Scientist: The target is a DUF5655 domain-containing protein from Bacteroidota, possibly just one domain of it. The binder is an 88-residue minibinder.

Target sequence: MQTCPKCERELRNPNQWHNCVKVNIGDLFKNKAEELEFIFDRLLAEIIDWENIVVGATKNCVVFVHHKTFLIVRPMKTQLDIKFYSEREQNDFPIIKSLVLNTKHENHIRISSLDELTTEIYGLIKQSYQMS

Starting binder: MDYALIPFLDLDGRPAFMFVALDGDGIVARLVQADRDPDDPSSVRLPGPLSVDVRVRTVEELRAVARQYGVDGPDVDEAVRRLRRRAR

Predicted complex (target, then binder):
């Protein structure tokens, strides 16, 4: 077994094909509004104390898992897209979009400043965490 | 409180996060250990409250503390610069 020097995935052979993605969380915010990284960092600081969380980054987003995915955060150019789940339809502010995915609803909130990251938003994320 | 996040590998190769914030005339930091996800090396597990909280007065003191845990000095400098830019 050898470790890929780029993504640090363990491989049986050094040339074995794999989905080679090494993601620096900071890179997700590159060339985007500086406020978005502060929003994300505050959100992570709140969530990091919750039990049994797996945090992973892709090319475009950060994925949070507690048994199942409960939160996906995607930096856009000027807004942070916050995606989470609920058992019931939720179309009330601050949710701007809601889609059905199997037996649960996929909800979106988009914010551009720390002032918009309210106790209500944390509550919605916590509900998603608790149902996962 | 506004945080700047530094993801890093500690001296034992364990993934971790350092949260930095300005607090009055000082700097506070919280270091939180994680574990590698055995199924996905791009993900980390947060196994609970293994954390260290520190308060220092200067960037130089923060670099010294951070170095003991494996955080690069330039990353500390950048985090503090981001926070100071925002505070103005």
């Amino acid at each position: 077994m050898q470790t890929c020097p780029k993504c640090e995935r363990e491989l049986r052979n050094p040339n074995q094909w794999h989905n080679c993605v090494k993601v620096n969380i900071g890179d997700l915010f590159k060339n985007k509004a500086e406020e978005l990284e502060f929003i994300f960092d505050r959100l992570l600081a709140e969530i990091i104390d919750w039990e049994n969380i797996v945090v992973g980054a892709t090319k475009n987003c950060v994925v949070f898992v507690h048994h199942k995915t409960f939160l996906i955060v995607r930096p856009m150019k000027t807004q942070l897209d916050i995606k989470f789940y609920s058992e019931r339809e939720q179309n009330d502010f601050p949710i701007i979009k809601s889609l059905v995915l199997n037996t649960k609803h996929e909800n979106h909130i988009r914010i551009s400043s720390l002032d918009e990251l309210t106790t209500e938003i944390y509550g919605l994320i916590k509900q998603s965490y608790q149902m996962s | 409180m506004d945080y700047a996040l530094i993801p890093f590998l500690d001296l034992d190769g364990r993934p971790a996060f350092m949260f930095v914030a300005l607090d009055g005339d000082g700097i506070v930091a919280r270091l939180v250990q994680a574990d590698r996800d055995p199924d996905d090396p791009s993900s980390v597990r947060l196994p609970g409250p293994l954390s260290v909280d520190v308060r220092v007065r200067t960037v130089e003191e923060l670099r010294a503390v951070a170095r003991q845990y494996g955080v690069d000095g330039p990353d500390v400098d950048e985090a503090v610069r981001r926070l100071r830019r925002r505070a103005r």

What is the site like?

Colleague: It combines a target helix, carrying acidic E34, E35, E37 and D41 and nonpolar F38, L44, A45 and I48, with the N52–A57 strand and a loop around V21 and V23. All the structures and binding outcomes here are computed, and none has been measured.

Scientist: Binder R82, in the second helix, rests against target E37 and F38 and forms salt bridges with E37 and D41. Which way would R82Q move binding?

Colleague: Sharply downward, by prediction. Glutamine only grazes target E34 and F38, and binder F17 loses contact with target I48. This acidic patch probably needs the positive charge. The starting design remains the current lead.

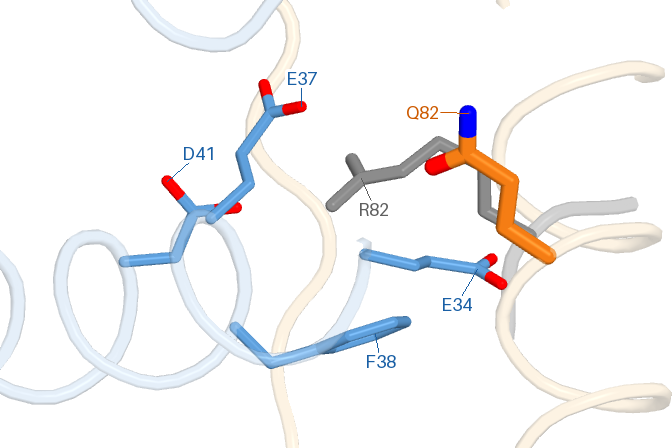
R82Q near target E34, E37, F38 and D41, with the old side chain gray, the new one orange and target residues blue. In every panel, a dashed line is a polar contact in that particular model; the discussion ignores those that don't recur across predictions.

Scientist: Binder S42, in a loop, brushes target G56 and A57. Is S42N an upgrade?

Colleague: Yes, a predicted upgrade, and it becomes the current lead. Asparagine also reaches lightly toward target R9 and N19, while binder V44 gains contact with target V23. The loop may sit more snugly, though such light contacts make that uncertain.

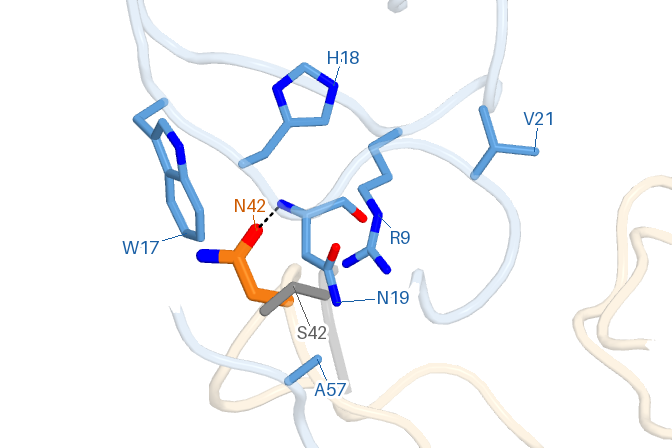
S42N with target R9, N19 and A57.

Scientist: Binder loop residue R36 hydrogen-bonds to the backbone of target C7, near the like-charged target R9. Is R36W neutral for binding?

Colleague: No, it is predicted to be very detrimental, with no reliable pose. Any relief from charge repulsion seems outweighed by losing the hydrogen bond or accommodating a bulky ring.

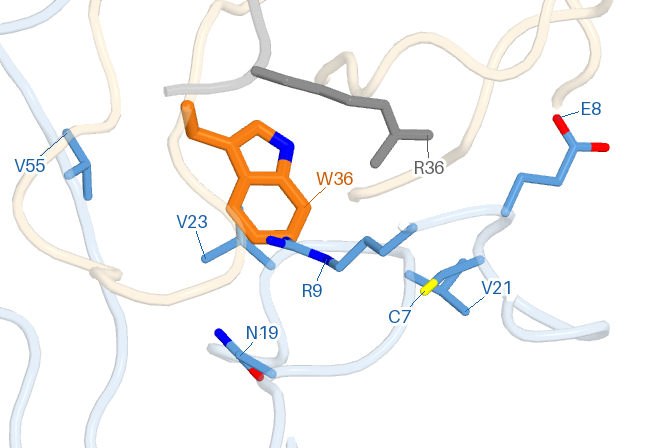
R36W overlaid on the earlier pose, with target C7, E8 and R9.

Scientist: Back to binder R82 and its salt bridges to target E37 and D41. Does R82E enhance binding?

Colleague: No, predicted binding is greatly diminished, and the binder cannot be placed with confidence. Glutamate would face two like charges. Together with R82Q, this suggests the position needs a cation.

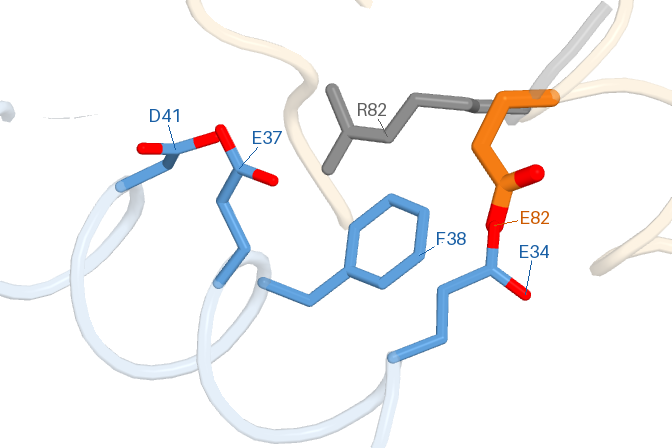
R82E overlaid on the earlier pose, with target E34, E37, F38 and D41.

Scientist: Binder F19, on the second strand, covers target L44, A45 and I48. Is F19M a tighter or looser binder than the current lead?

Colleague: Much looser, as modelled. Methionine keeps A45 and I48 but misses L44, and binder V44 and L46 lose their packing against target V23 and V55, respectively. A flexible chain apparently cannot replace the broad ring.

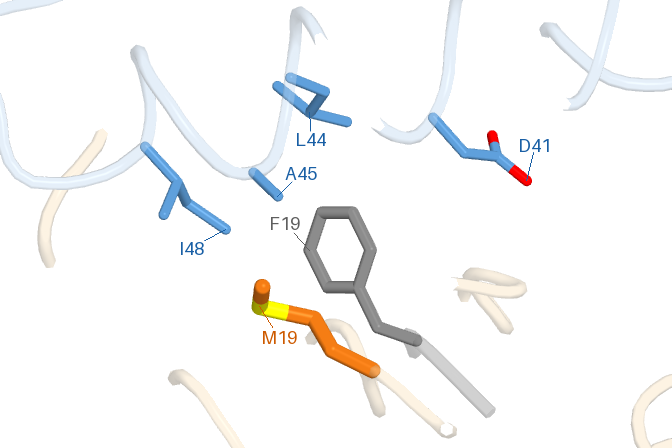
F19M with target L44, A45 and I48.

Scientist: On the same strand, binder F17 lies against target V23 and L44. Does F17V weaken the interaction?

Colleague: Yes, severely in the prediction, which gives no dependable complex. Valine is probably too short to span those two nonpolar residues.

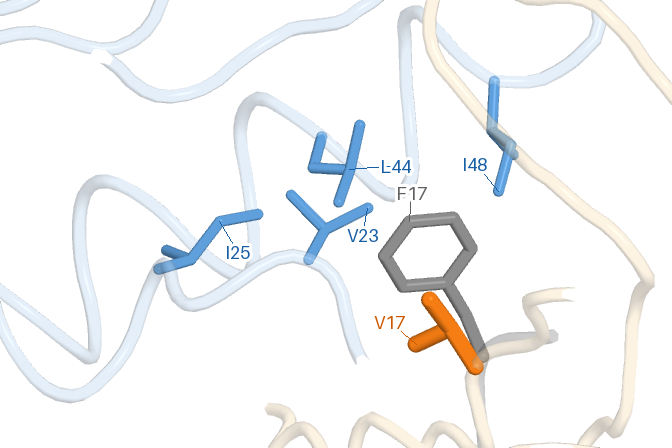
F17V overlaid on the earlier pose, with target V23, I25, L44 and I48.

Scientist: Binder V44, on the fourth strand, touches target V23 and pairs backbones with target V55. Where would V44L take binding?

Colleague: Downward in the model, though less steeply than the other losses so far. The backbone bond survives and binder D37 gains contact with target V54, but the V23 contact goes. Valine's compact, strand-favoring shape may fit better.

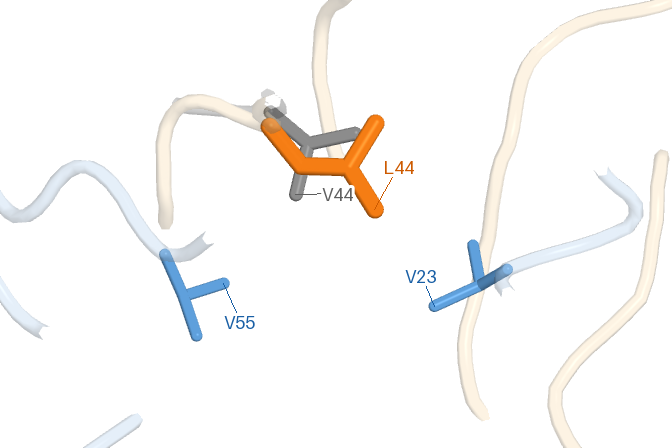
V44L with target V23 and V55.

Scientist: Binder L5, on the first strand, nestles against target D41 and L44, with a backbone hydrogen bond to D41. Is L5Y an upgrade?

Colleague: No, it is a large predicted downgrade, without a trustworthy pose. Tyrosine may be too bulky this close to the target helix.

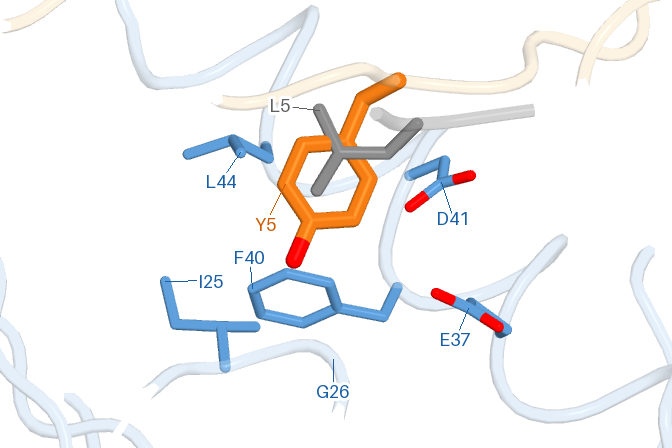
L5Y with target F40, D41 and L44.

Scientist: Binder S43, on the fourth strand, skims target V54, V55 and G56. Is S43D a neutral replacement?

Colleague: No, it is computed to be highly detrimental, and no convincing pose emerges. Aspartate would bring extra bulk and an unpartnered charge up against the target strand, which may disrupt pairing.

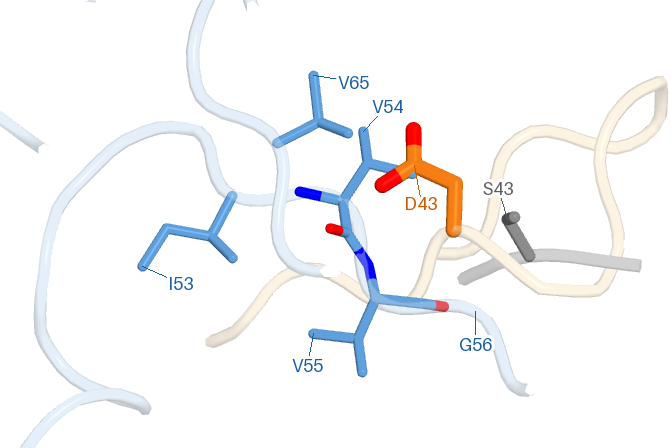
S43D overlaid on the earlier pose, with target V54, V55 and G56.

Scientist: Take binder L5 again, against target D41 and L44. Is binding enhanced by L5D?

Colleague: No, it is expected to fall steeply, and the placement is unreliable. Aspartate removes nonpolar surface and puts a negative charge beside D41. With the tyrosine result, that suggests both size and hydrophobicity matter here.

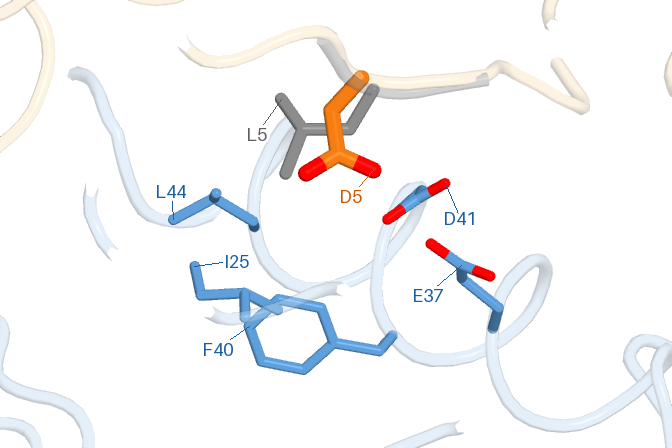
L5D overlaid on the earlier pose, with target E37, D41 and L44.

Scientist: And F19Q, replacing the binder ring over target L44, A45 and I48: tighter or looser?

Colleague: Far looser by prediction, with no credible pose. A polar amide is a poor match for that greasy patch, and since methionine also falls short, the ring's shape probably counts too.

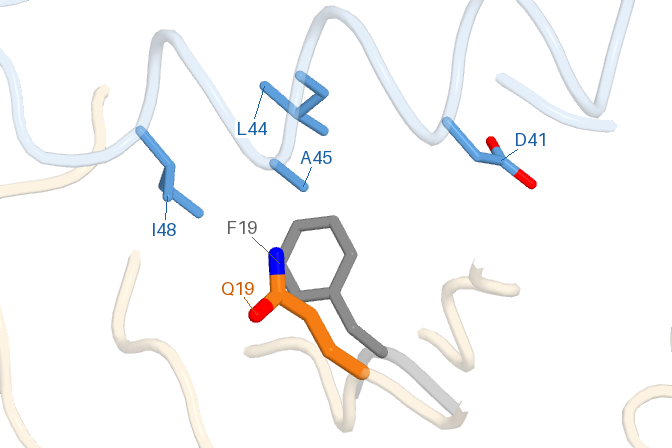
F19Q overlaid on the earlier pose, with target L44, A45 and I48.

Scientist: Binder L46, on the fourth strand, contacts target I48 and V55 and pairs backbones with target I53. Does L46F weaken the interaction?

Colleague: Yes, the modelled interaction weakens greatly. Yet phenylalanine keeps those contacts, binder R30 gains a hydrogen bond to the backbone of target A45, and binder P47 pairs with target N52. The contacts don't explain this loss.

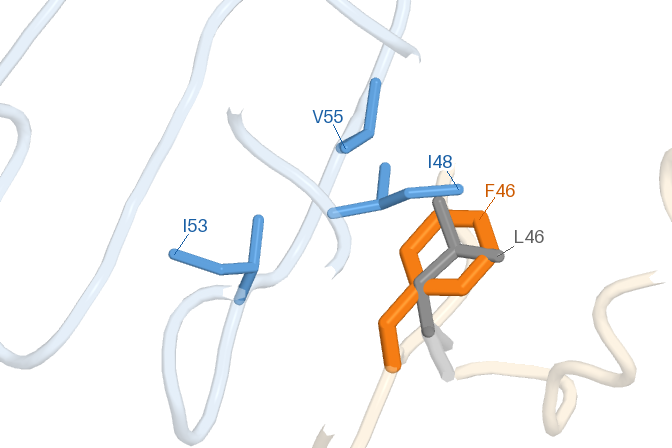
L46F with target I48, I53 and V55.

Scientist: Its neighbor, binder R45, leans on target V54. In what direction, if any, would R45Y move binding?

Colleague: Far downward, in a prediction that leaves the pose uncertain. A rigid ring may not lie along the target strand as arginine's flexible chain does.

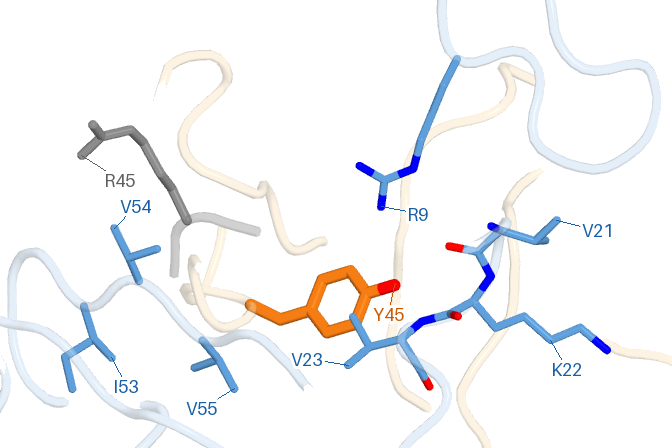
R45Y overlaid on the earlier pose, with target I53, V54 and V55.

Scientist: Binder S43 has only glancing contact with target V54, V55 and G56. Is S43T an upgrade on the current lead?

Colleague: No, the model makes it a major downgrade. Threonine presses more closely on all three, but binder V44 loses target V23. Given S43D as well, there may be little room for anything larger than serine.

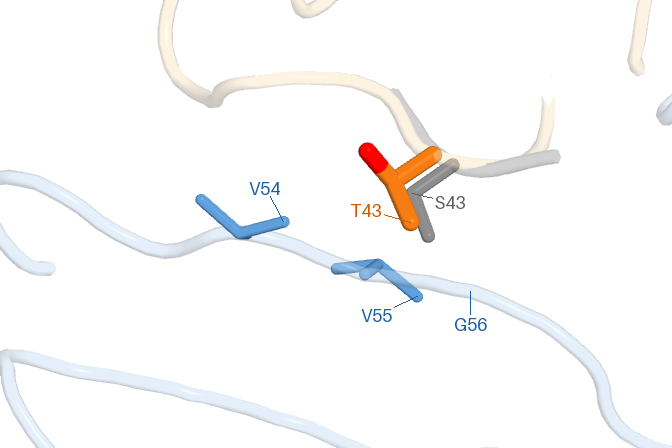
S43T with target V54, V55 and G56.

Scientist: Is F17I neutral, at the binder position that spans target V23 and L44?

Colleague: No, it is predicted to be strongly detrimental. The pose shifts: the isoleucine and binder P7 meet target W17, binder L9 meets target N15 and Q16, and binder V44 leaves target V23. As with valine, a smaller, branched side chain seems unable to hold the original arrangement.

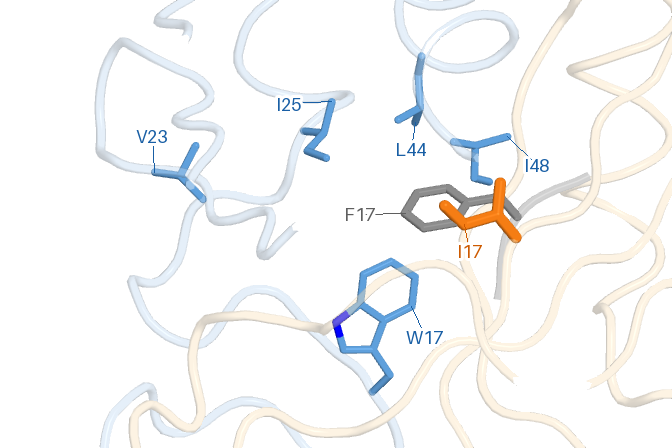
F17I with target W17, V23 and L44.

Scientist: Binder P7, on the first strand, just grazes target V23. Does P7Q enhance binding?

Colleague: Yes, predicted binding is enhanced, and this candidate becomes the current lead. Glutamine lies against target V21 and I25 and hydrogen-bonds to the I25 backbone, while its own backbone bonds to target N19. The gain plausibly comes from a longer, polar side chain and a backbone freed from proline's ring.

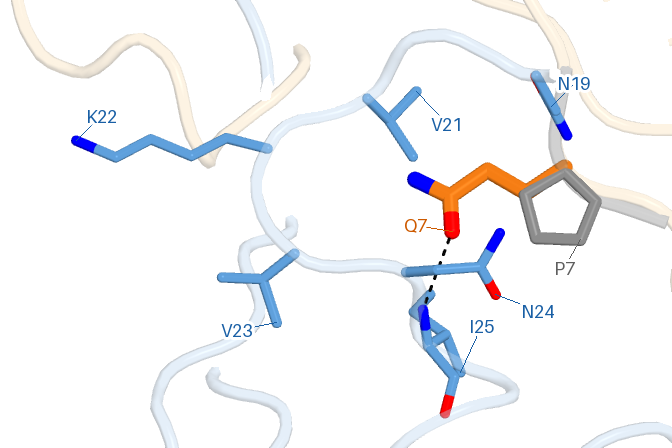
P7Q with target N19, V21, V23 and I25.

Scientist: Which candidate is best overall?

Colleague: The one carrying P7Q/S42N. It is predicted to bind far better than the starting design, with a confidently modelled interface.

Final binder: MDYALIQFLDLDGRPAFMFVALDGDGIVARLVQADRDPDDPNSVRLPGPLSVDVRVRTVEELRAVARQYGVDGPDVDEAVRRLRRRAR

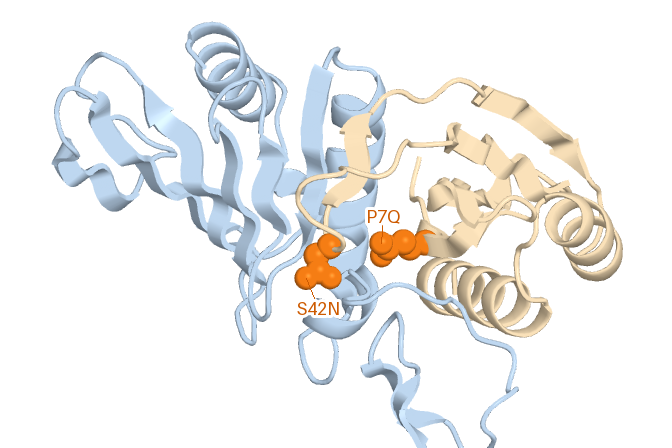
The final complex, with the target pale blue, the binder pale orange and the side chains at P7Q/S42N as orange spheres.

Scientist: So what does this target want from a binder?

Colleague: The predictions favor a nonpolar core over target L44, A45 and I48, made of phenylalanines at binder positions 17 and 19 and leucines at 5 and 46. Beside it, binder V44 and L46 pair backbones with the target strand, with small S43 and flexible R45 alongside. The target's acidic helix favors arginine at binder 82. Binder R85 and R86 also form salt bridges there, although neither is varied. At the edges, the predictions favor binder Q7, R36 and N42, polar side chains that reach the target's loops.

They disfavor removing or reversing the charge at binder 82, replacing the two core rings with smaller or polar side chains, putting aspartate at 5 or 43, and adding bulk at 5, 36 or 43 through 46. Extra contacts alone do not ensure better predicted binding.